# Nanobody variants against a DUF2093 domain-containing protein

The starting design was a 121-residue nanobody (VHH) that the prediction could not place reliably on its target, a DUF2093 domain-containing protein from Hyphomicrobiales.

Target sequence: MMNRFEGSSSREAKIRYLDGDFQVVLAGSHVICAVTGKPVPVDELRYWSVARQEAYVDAAASLEADRRAGVLPGQQP

Starting design: EVQLVESGGGLVQPGGSLRLSCAASGFSINSNYYIGWVRRAPGKGEELVAYIEGRSRSTDYADSVKGRFTISADISKNTAYLQMNSLRVEDTAVYYCAKGGIGGTNSRSHWGQGTLVTVSS

All structures here were predicted, and each outcome came from comparing computed interfaces, with nothing measured. Every variant was built on the best design at that point, called the reference, and judged against it. Residues are numbered sequentially along each chain, not by an antibody scheme.

## 1. G103F

G103F, in CDR3, ranked better than the starting design and became the reference. The nanobody now took up a defined position, with the backbone of its Phe103 hydrogen-bonded to the backbones of target Gly20 and Arg46. The new residue also lay against target Arg46 and Trp48. Replacing a flexible glycine probably helped settle the main chain for these bonds while adding surface to bury, although the start offered no reliable contacts for comparison.

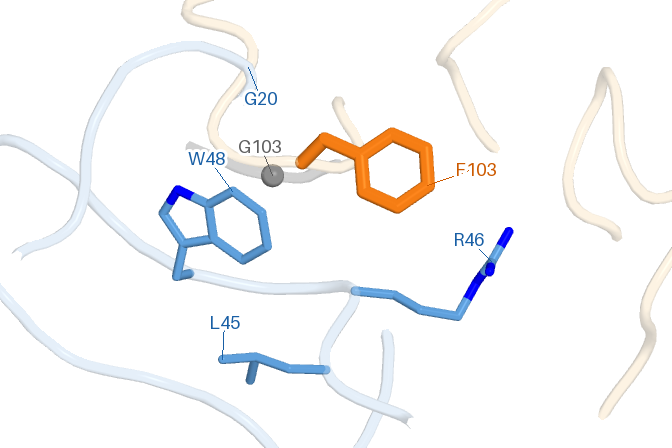
G103F beside target Gly20, Leu45, Arg46 and Trp48, with the old residue in gray, the new side chain in orange and target residues in blue. Only one of the repeated predictions is pictured each time, with dashes for its possible hydrogen bonds; a bond that most other predictions lack is treated as absent in the text.

## 2. G101P

The calculation favored G101P, also in CDR3, and the edit was carried forward. Like the glycine before it, Pro101 only grazed target Tyr47. The gains lay further along the loop, where binder Phe103 now rested against target Gly20 and binder Asn106 formed a backbone hydrogen bond with target Asp19. Proline restricts backbone rotation, so it may have helped by holding the loop in a suitable shape.

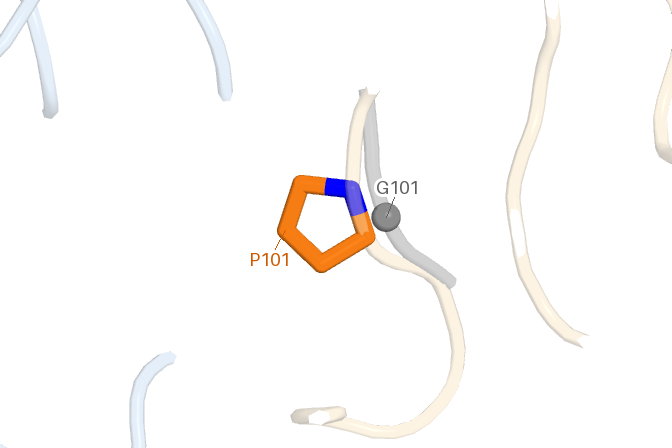
G101P in close-up, with no target residue near enough to be drawn.

## 3. Y34E

Y34E, in CDR1, was predicted to destabilize the complex greatly and was not kept. Binder Tyr34 had packed against target Tyr47 and Ala59. Glutamate stayed against Tyr47 and hydrogen-bonded to it, but no longer reached Ala59.

Elsewhere, binder Glu53 lost its hydrogen bond to target Tyr47, binder Ile102 its packing with target Arg46, and binder Phe103 its backbone bond to target Gly20. A new contact between binder Asn106 and target Val50 did not compensate. The aromatic ring may have supported the surrounding interface in a way that a flexible, charged side chain could not.

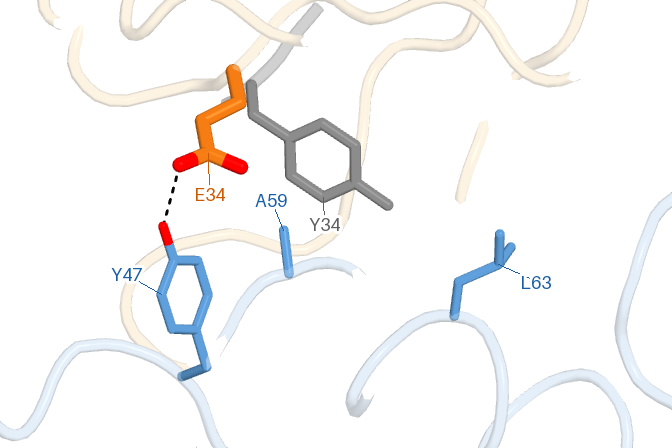
Y34E with target Tyr47, Ala59 and Leu63.

## 4. Y34F

Y34F ranked worse than the reference, so tyrosine stayed. Phe34 preserved the packing with target Tyr47 and Ala59 and added target Leu63. Binder Leu48 also met that leucine, and binder Ser109 gained hydrogen bonds to target Asp66, while binder Ile102 lost contact with target Tyr47.

These contacts do not readily explain the decline. Taken with Y34E, the result suggests that the ring did part of the work at this position and that the hydroxyl mattered too.

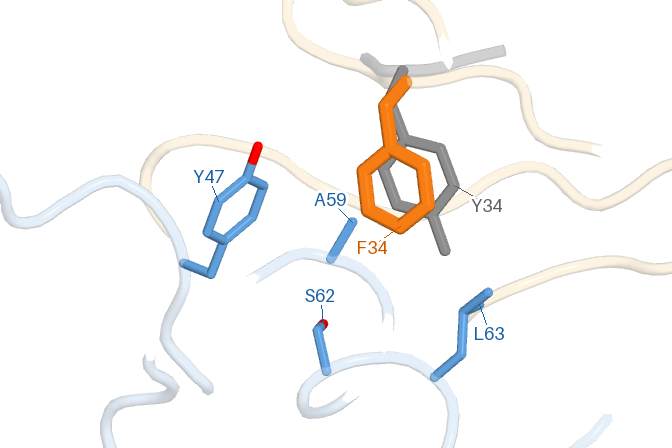
Y34F with target Tyr47, Ala59, Ser62 and Leu63.

## 5. I102V

The CDR3 edit I102V left the ranking essentially unchanged, and the reference kept isoleucine. Both side chains lay against target Arg46 and Tyr47. Valine is a carbon smaller but likewise hydrophobic and branched near the backbone, which was apparently enough to cover this patch.

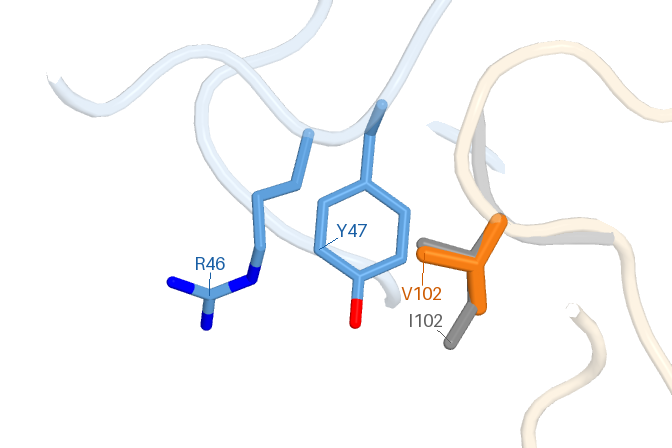
I102V next to target Arg46 and Tyr47.

## 6. G104S

G104S, in CDR3, was neither favored nor disfavored by the calculation and was not adopted. Binder Gly104 had made only glancing contact with target Leu18, Asp19, Gly20, Trp48 and Val50, whereas serine packed against Trp48. There seemed to be room for a small side chain, but little to gain from one.

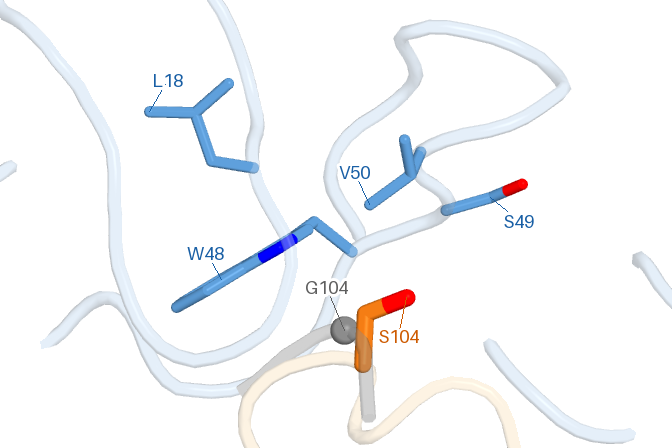
G104S among target Leu18, Trp48, Ser49 and Val50.

## 7. N106S

With N106S, further along CDR3, the design ranked about level with the reference, which was retained. The backbone hydrogen bond between binder Asn106 and target Asp19 gave way to a faint contact from serine. That bond had appeared with G101P, and its loss at no clear cost suggests that it was not the main source of the proline's benefit.

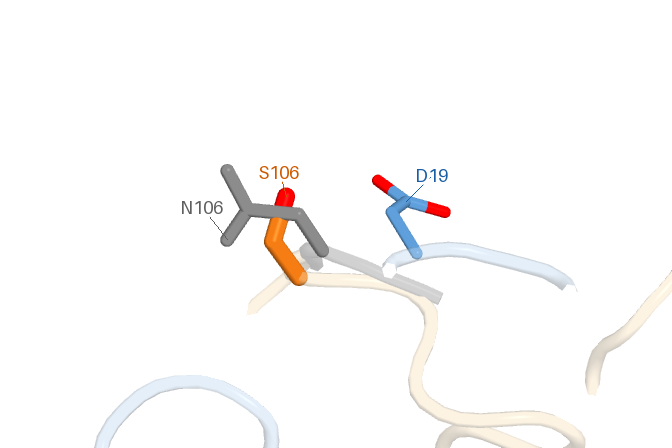
N106S next to target Asp19.

## 8. Y51M

The calculation strongly disfavored Y51M, in CDR2, and the edit was dropped. Methionine packed against Ala59, in a helix of the target, as tyrosine had, and binder Ser109 gained a hydrogen bond to target Asp66. The contacts therefore leave the large penalty unexplained. One possibility is that a flat, rigid ring covered the small alanine better than a flexible chain could.

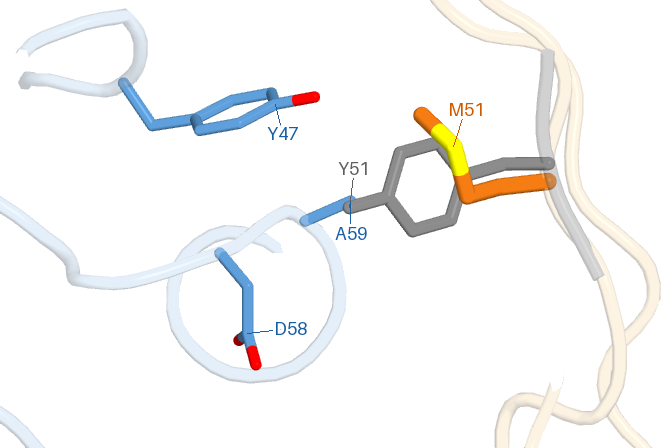
Y51M with target Tyr47, Asp58 and Ala59.

## 9. E53F

E53F, in CDR2, ranked far worse and was set aside. In the reference, binder Glu53 lay against target Arg46, formed a salt bridge with it and hydrogen-bonded to target Tyr47. With phenylalanine there, the nanobody could no longer be placed with confidence. A phenyl ring offers neither a negative charge nor a comparable hydrogen-bond acceptor, so the loss of these polar interactions is a likely cause, perhaps compounded by the added bulk.

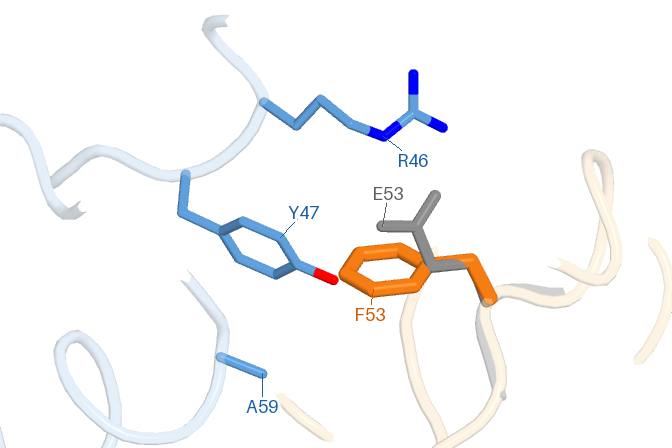
E53F laid onto the reference pose, with target Arg46, Tyr47 and Ala59.

## 10. Y51D

Y51D was predicted to destabilize the complex severely, and the reference stood. Where binder Tyr51 had rested on target Ala59, aspartate only brushed that residue and target Tyr47. The nanobody shifted on the target, and its Asn106 lost the backbone hydrogen bond to target Asp19. Aspartate was probably too short to fill the ring's space, and a charged group is a poor partner for an alanine methyl.

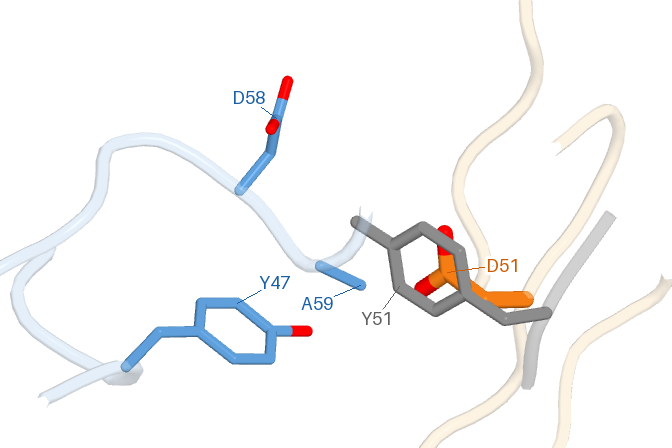
Y51D with target Tyr47, Asp58 and Ala59.

## 11. G104L

The G104L variant ranked far below the reference and was not kept. Glycine had sat lightly against target Leu18, Asp19, Gly20, Trp48 and Val50, but with leucine the prediction found no dependable arrangement of the two chains. Since serine had been tolerated, size is the likely problem: this part of CDR3 appeared to run too close to the target to admit a large side chain, even a hydrophobic one among hydrophobic neighbors.

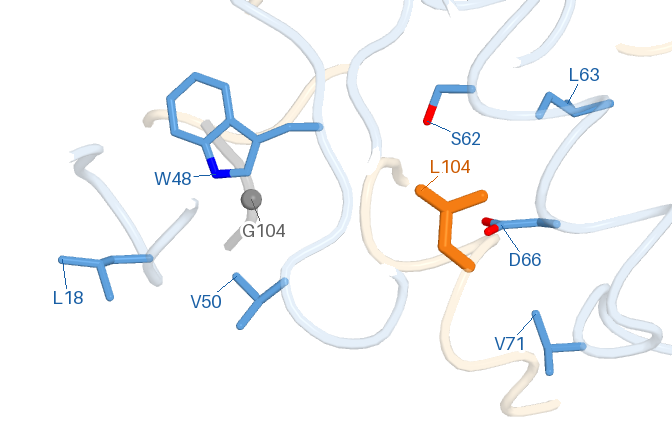
G104L laid onto the reference pose, with target Leu18, Trp48, Val50, Ser62, Leu63, Asp66 and Val71.

## 12. S109T

S109T, near the end of CDR3, was predicted to stabilize the complex, and this variant became the reference. Serine had packed against target Pro73. Threonine instead hydrogen-bonded to target Asp66 and lay against target Leu72, while binder Phe103 gave up its packing with target Gly20.

Threonine keeps serine's hydroxyl and adds a methyl group. That combination plausibly suited a spot where an acidic helix residue and a hydrophobic loop of the target come together.

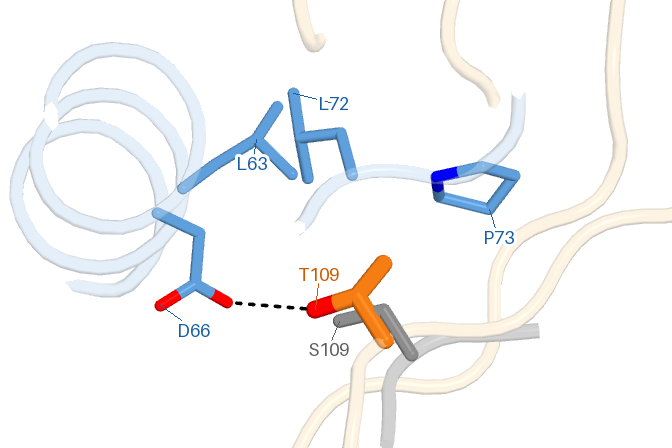
S109T with target Leu63, Asp66, Leu72 and Pro73.

## 13. F103E

F103E made no appreciable difference to the ranking, and phenylalanine was retained. Glu103 preserved the main-chain hydrogen bonds with target Gly20 and Arg46, as well as the packing against target Arg46 and Trp48. It added a backbone hydrogen bond with that tryptophan, and binder Arg108 came against target Val71.

An aromatic ring was thus not required. The earlier gain from G103F more likely reflected backbone geometry and a side chain long enough to lie along the target.

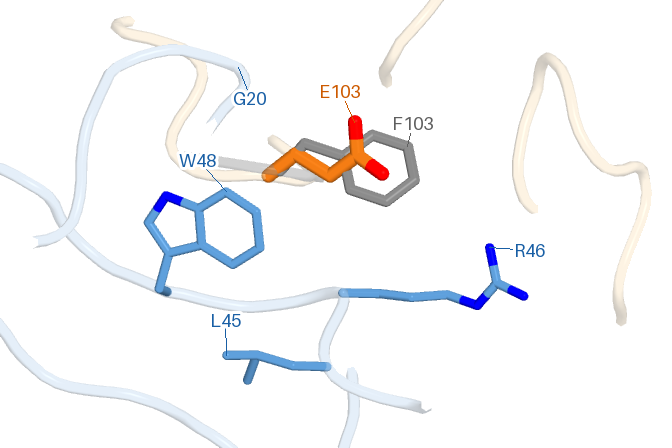
F103E beside target Gly20, Leu45, Arg46 and Trp48.

## 14. Y51N

Y51N was heavily disfavored by the calculation and was discarded. Asparagine made only marginal contact with target Tyr47 and Ala59, in place of tyrosine's packing on the alanine. Because this neutral counterpart of aspartate also fared badly, charge alone is unlikely to explain Y51D. Methionine, aspartate and asparagine all lack tyrosine's phenol group, and its loss is the simplest shared explanation.

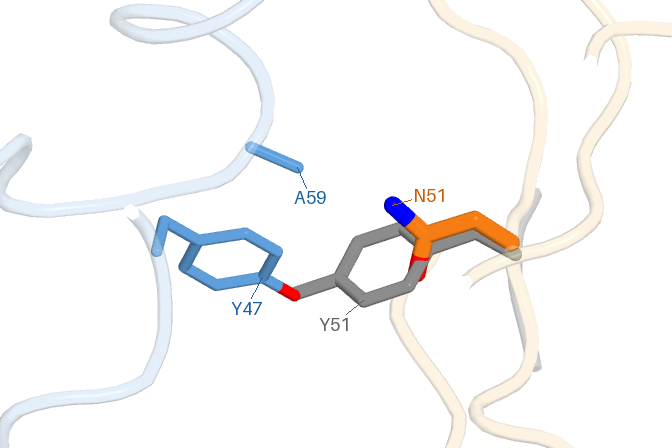
Y51N near target Tyr47 and Ala59, with the reference binder laid onto the variant's pose.

## 15. G104L

G104L, now made on the reference carrying Thr109, again ranked far worse and was not adopted. The glycine had still skimmed target Leu18, Asp19, Gly20, Trp48 and Val50, and the leucine variant once more lacked a reliable placement. The threonine further along the loop evidently did not offset the presumed crowding.

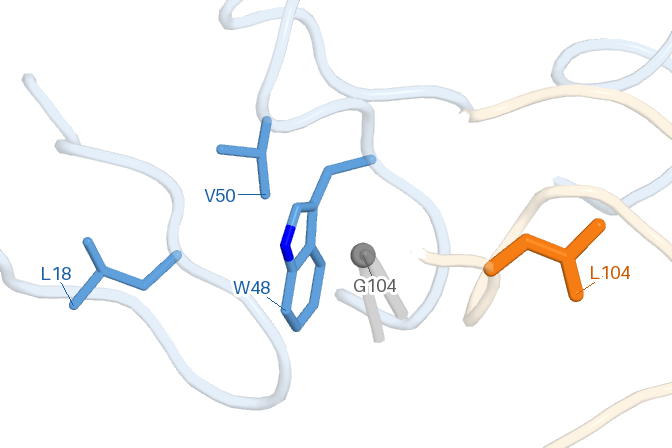
G104L laid onto the reference pose, with target Leu18, Trp48 and Val50.

## 16. R108F

A large destabilization was predicted for R108F, in CDR3, so arginine stayed. Binder Arg108 had lain along target Gln76 and hydrogen-bonded to it, whereas the phenylalanine variant could not be positioned with any certainty. Arginine's long, flexible chain and polar tip suit a glutamine partner. A rigid ring cannot make the same bond and may also have fitted poorly, but this variant alone cannot separate those effects.

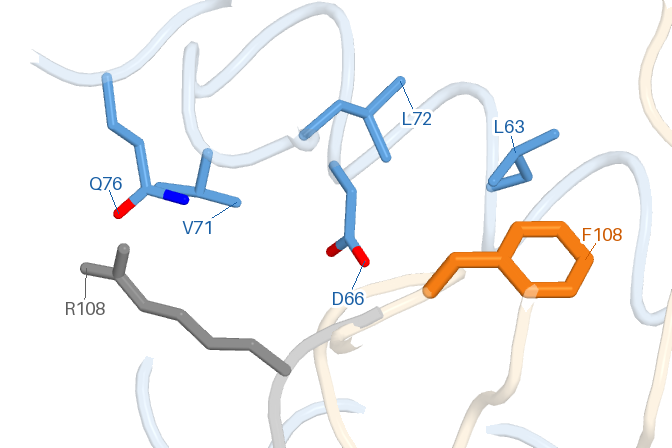
R108F laid onto the reference pose, with target Leu63, Asp66, Val71, Leu72 and Gln76.

## The best design

The best design carried G101P/G103F/S109T. It ranked far better than the start, and its interface was predicted with confidence.

Final sequence: EVQLVESGGGLVQPGGSLRLSCAASGFSINSNYYIGWVRRAPGKGEELVAYIEGRSRSTDYADSVKGRFTISADISKNTAYLQMNSLRVEDTAVYYCAKGPIFGTNSRTHWGQGTLVTVSS

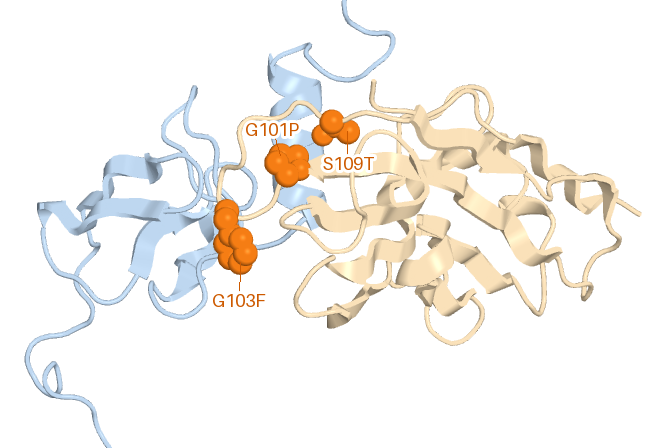
The whole final complex, with the target in pale blue, the binder in pale orange and the side chains that differ from the start as orange spheres.

## What the predictions favor for this target

The modelled interface centered on the target loop containing Arg46, Tyr47 and Trp48. Against it, the predictions favored glutamate at binder position 53 for the salt bridge and hydrogen bond, and a branched hydrophobic residue, isoleucine or valine, at 102. At binder position 103, whose backbone paired with target Gly20 and Arg46, phenylalanine was preferred to glycine, and glutamate did about as well as phenylalanine. Proline was favored at 101, probably for its effect on loop shape.

Around target Ala59, the calculation preferred tyrosine at binder positions 34 and 51. Toward the target's C-terminus, it favored binder Thr109, with polar and nonpolar groups to meet target Asp66 and Leu72, and binder Arg108 to reach target Gln76. The framework also took part, with binder Leu48 on target Ala59 and Ala60 and binder Trp111 on target Leu72 and Pro73, though neither position was varied.

Binder position 106 accepted asparagine or serine, and 104 accepted glycine or serine. The predictions argue against bulk at 104, against replacing Tyr34 or Tyr51 of the binder, and against exchanging its charged Glu53 or Arg108 for a hydrophobic ring.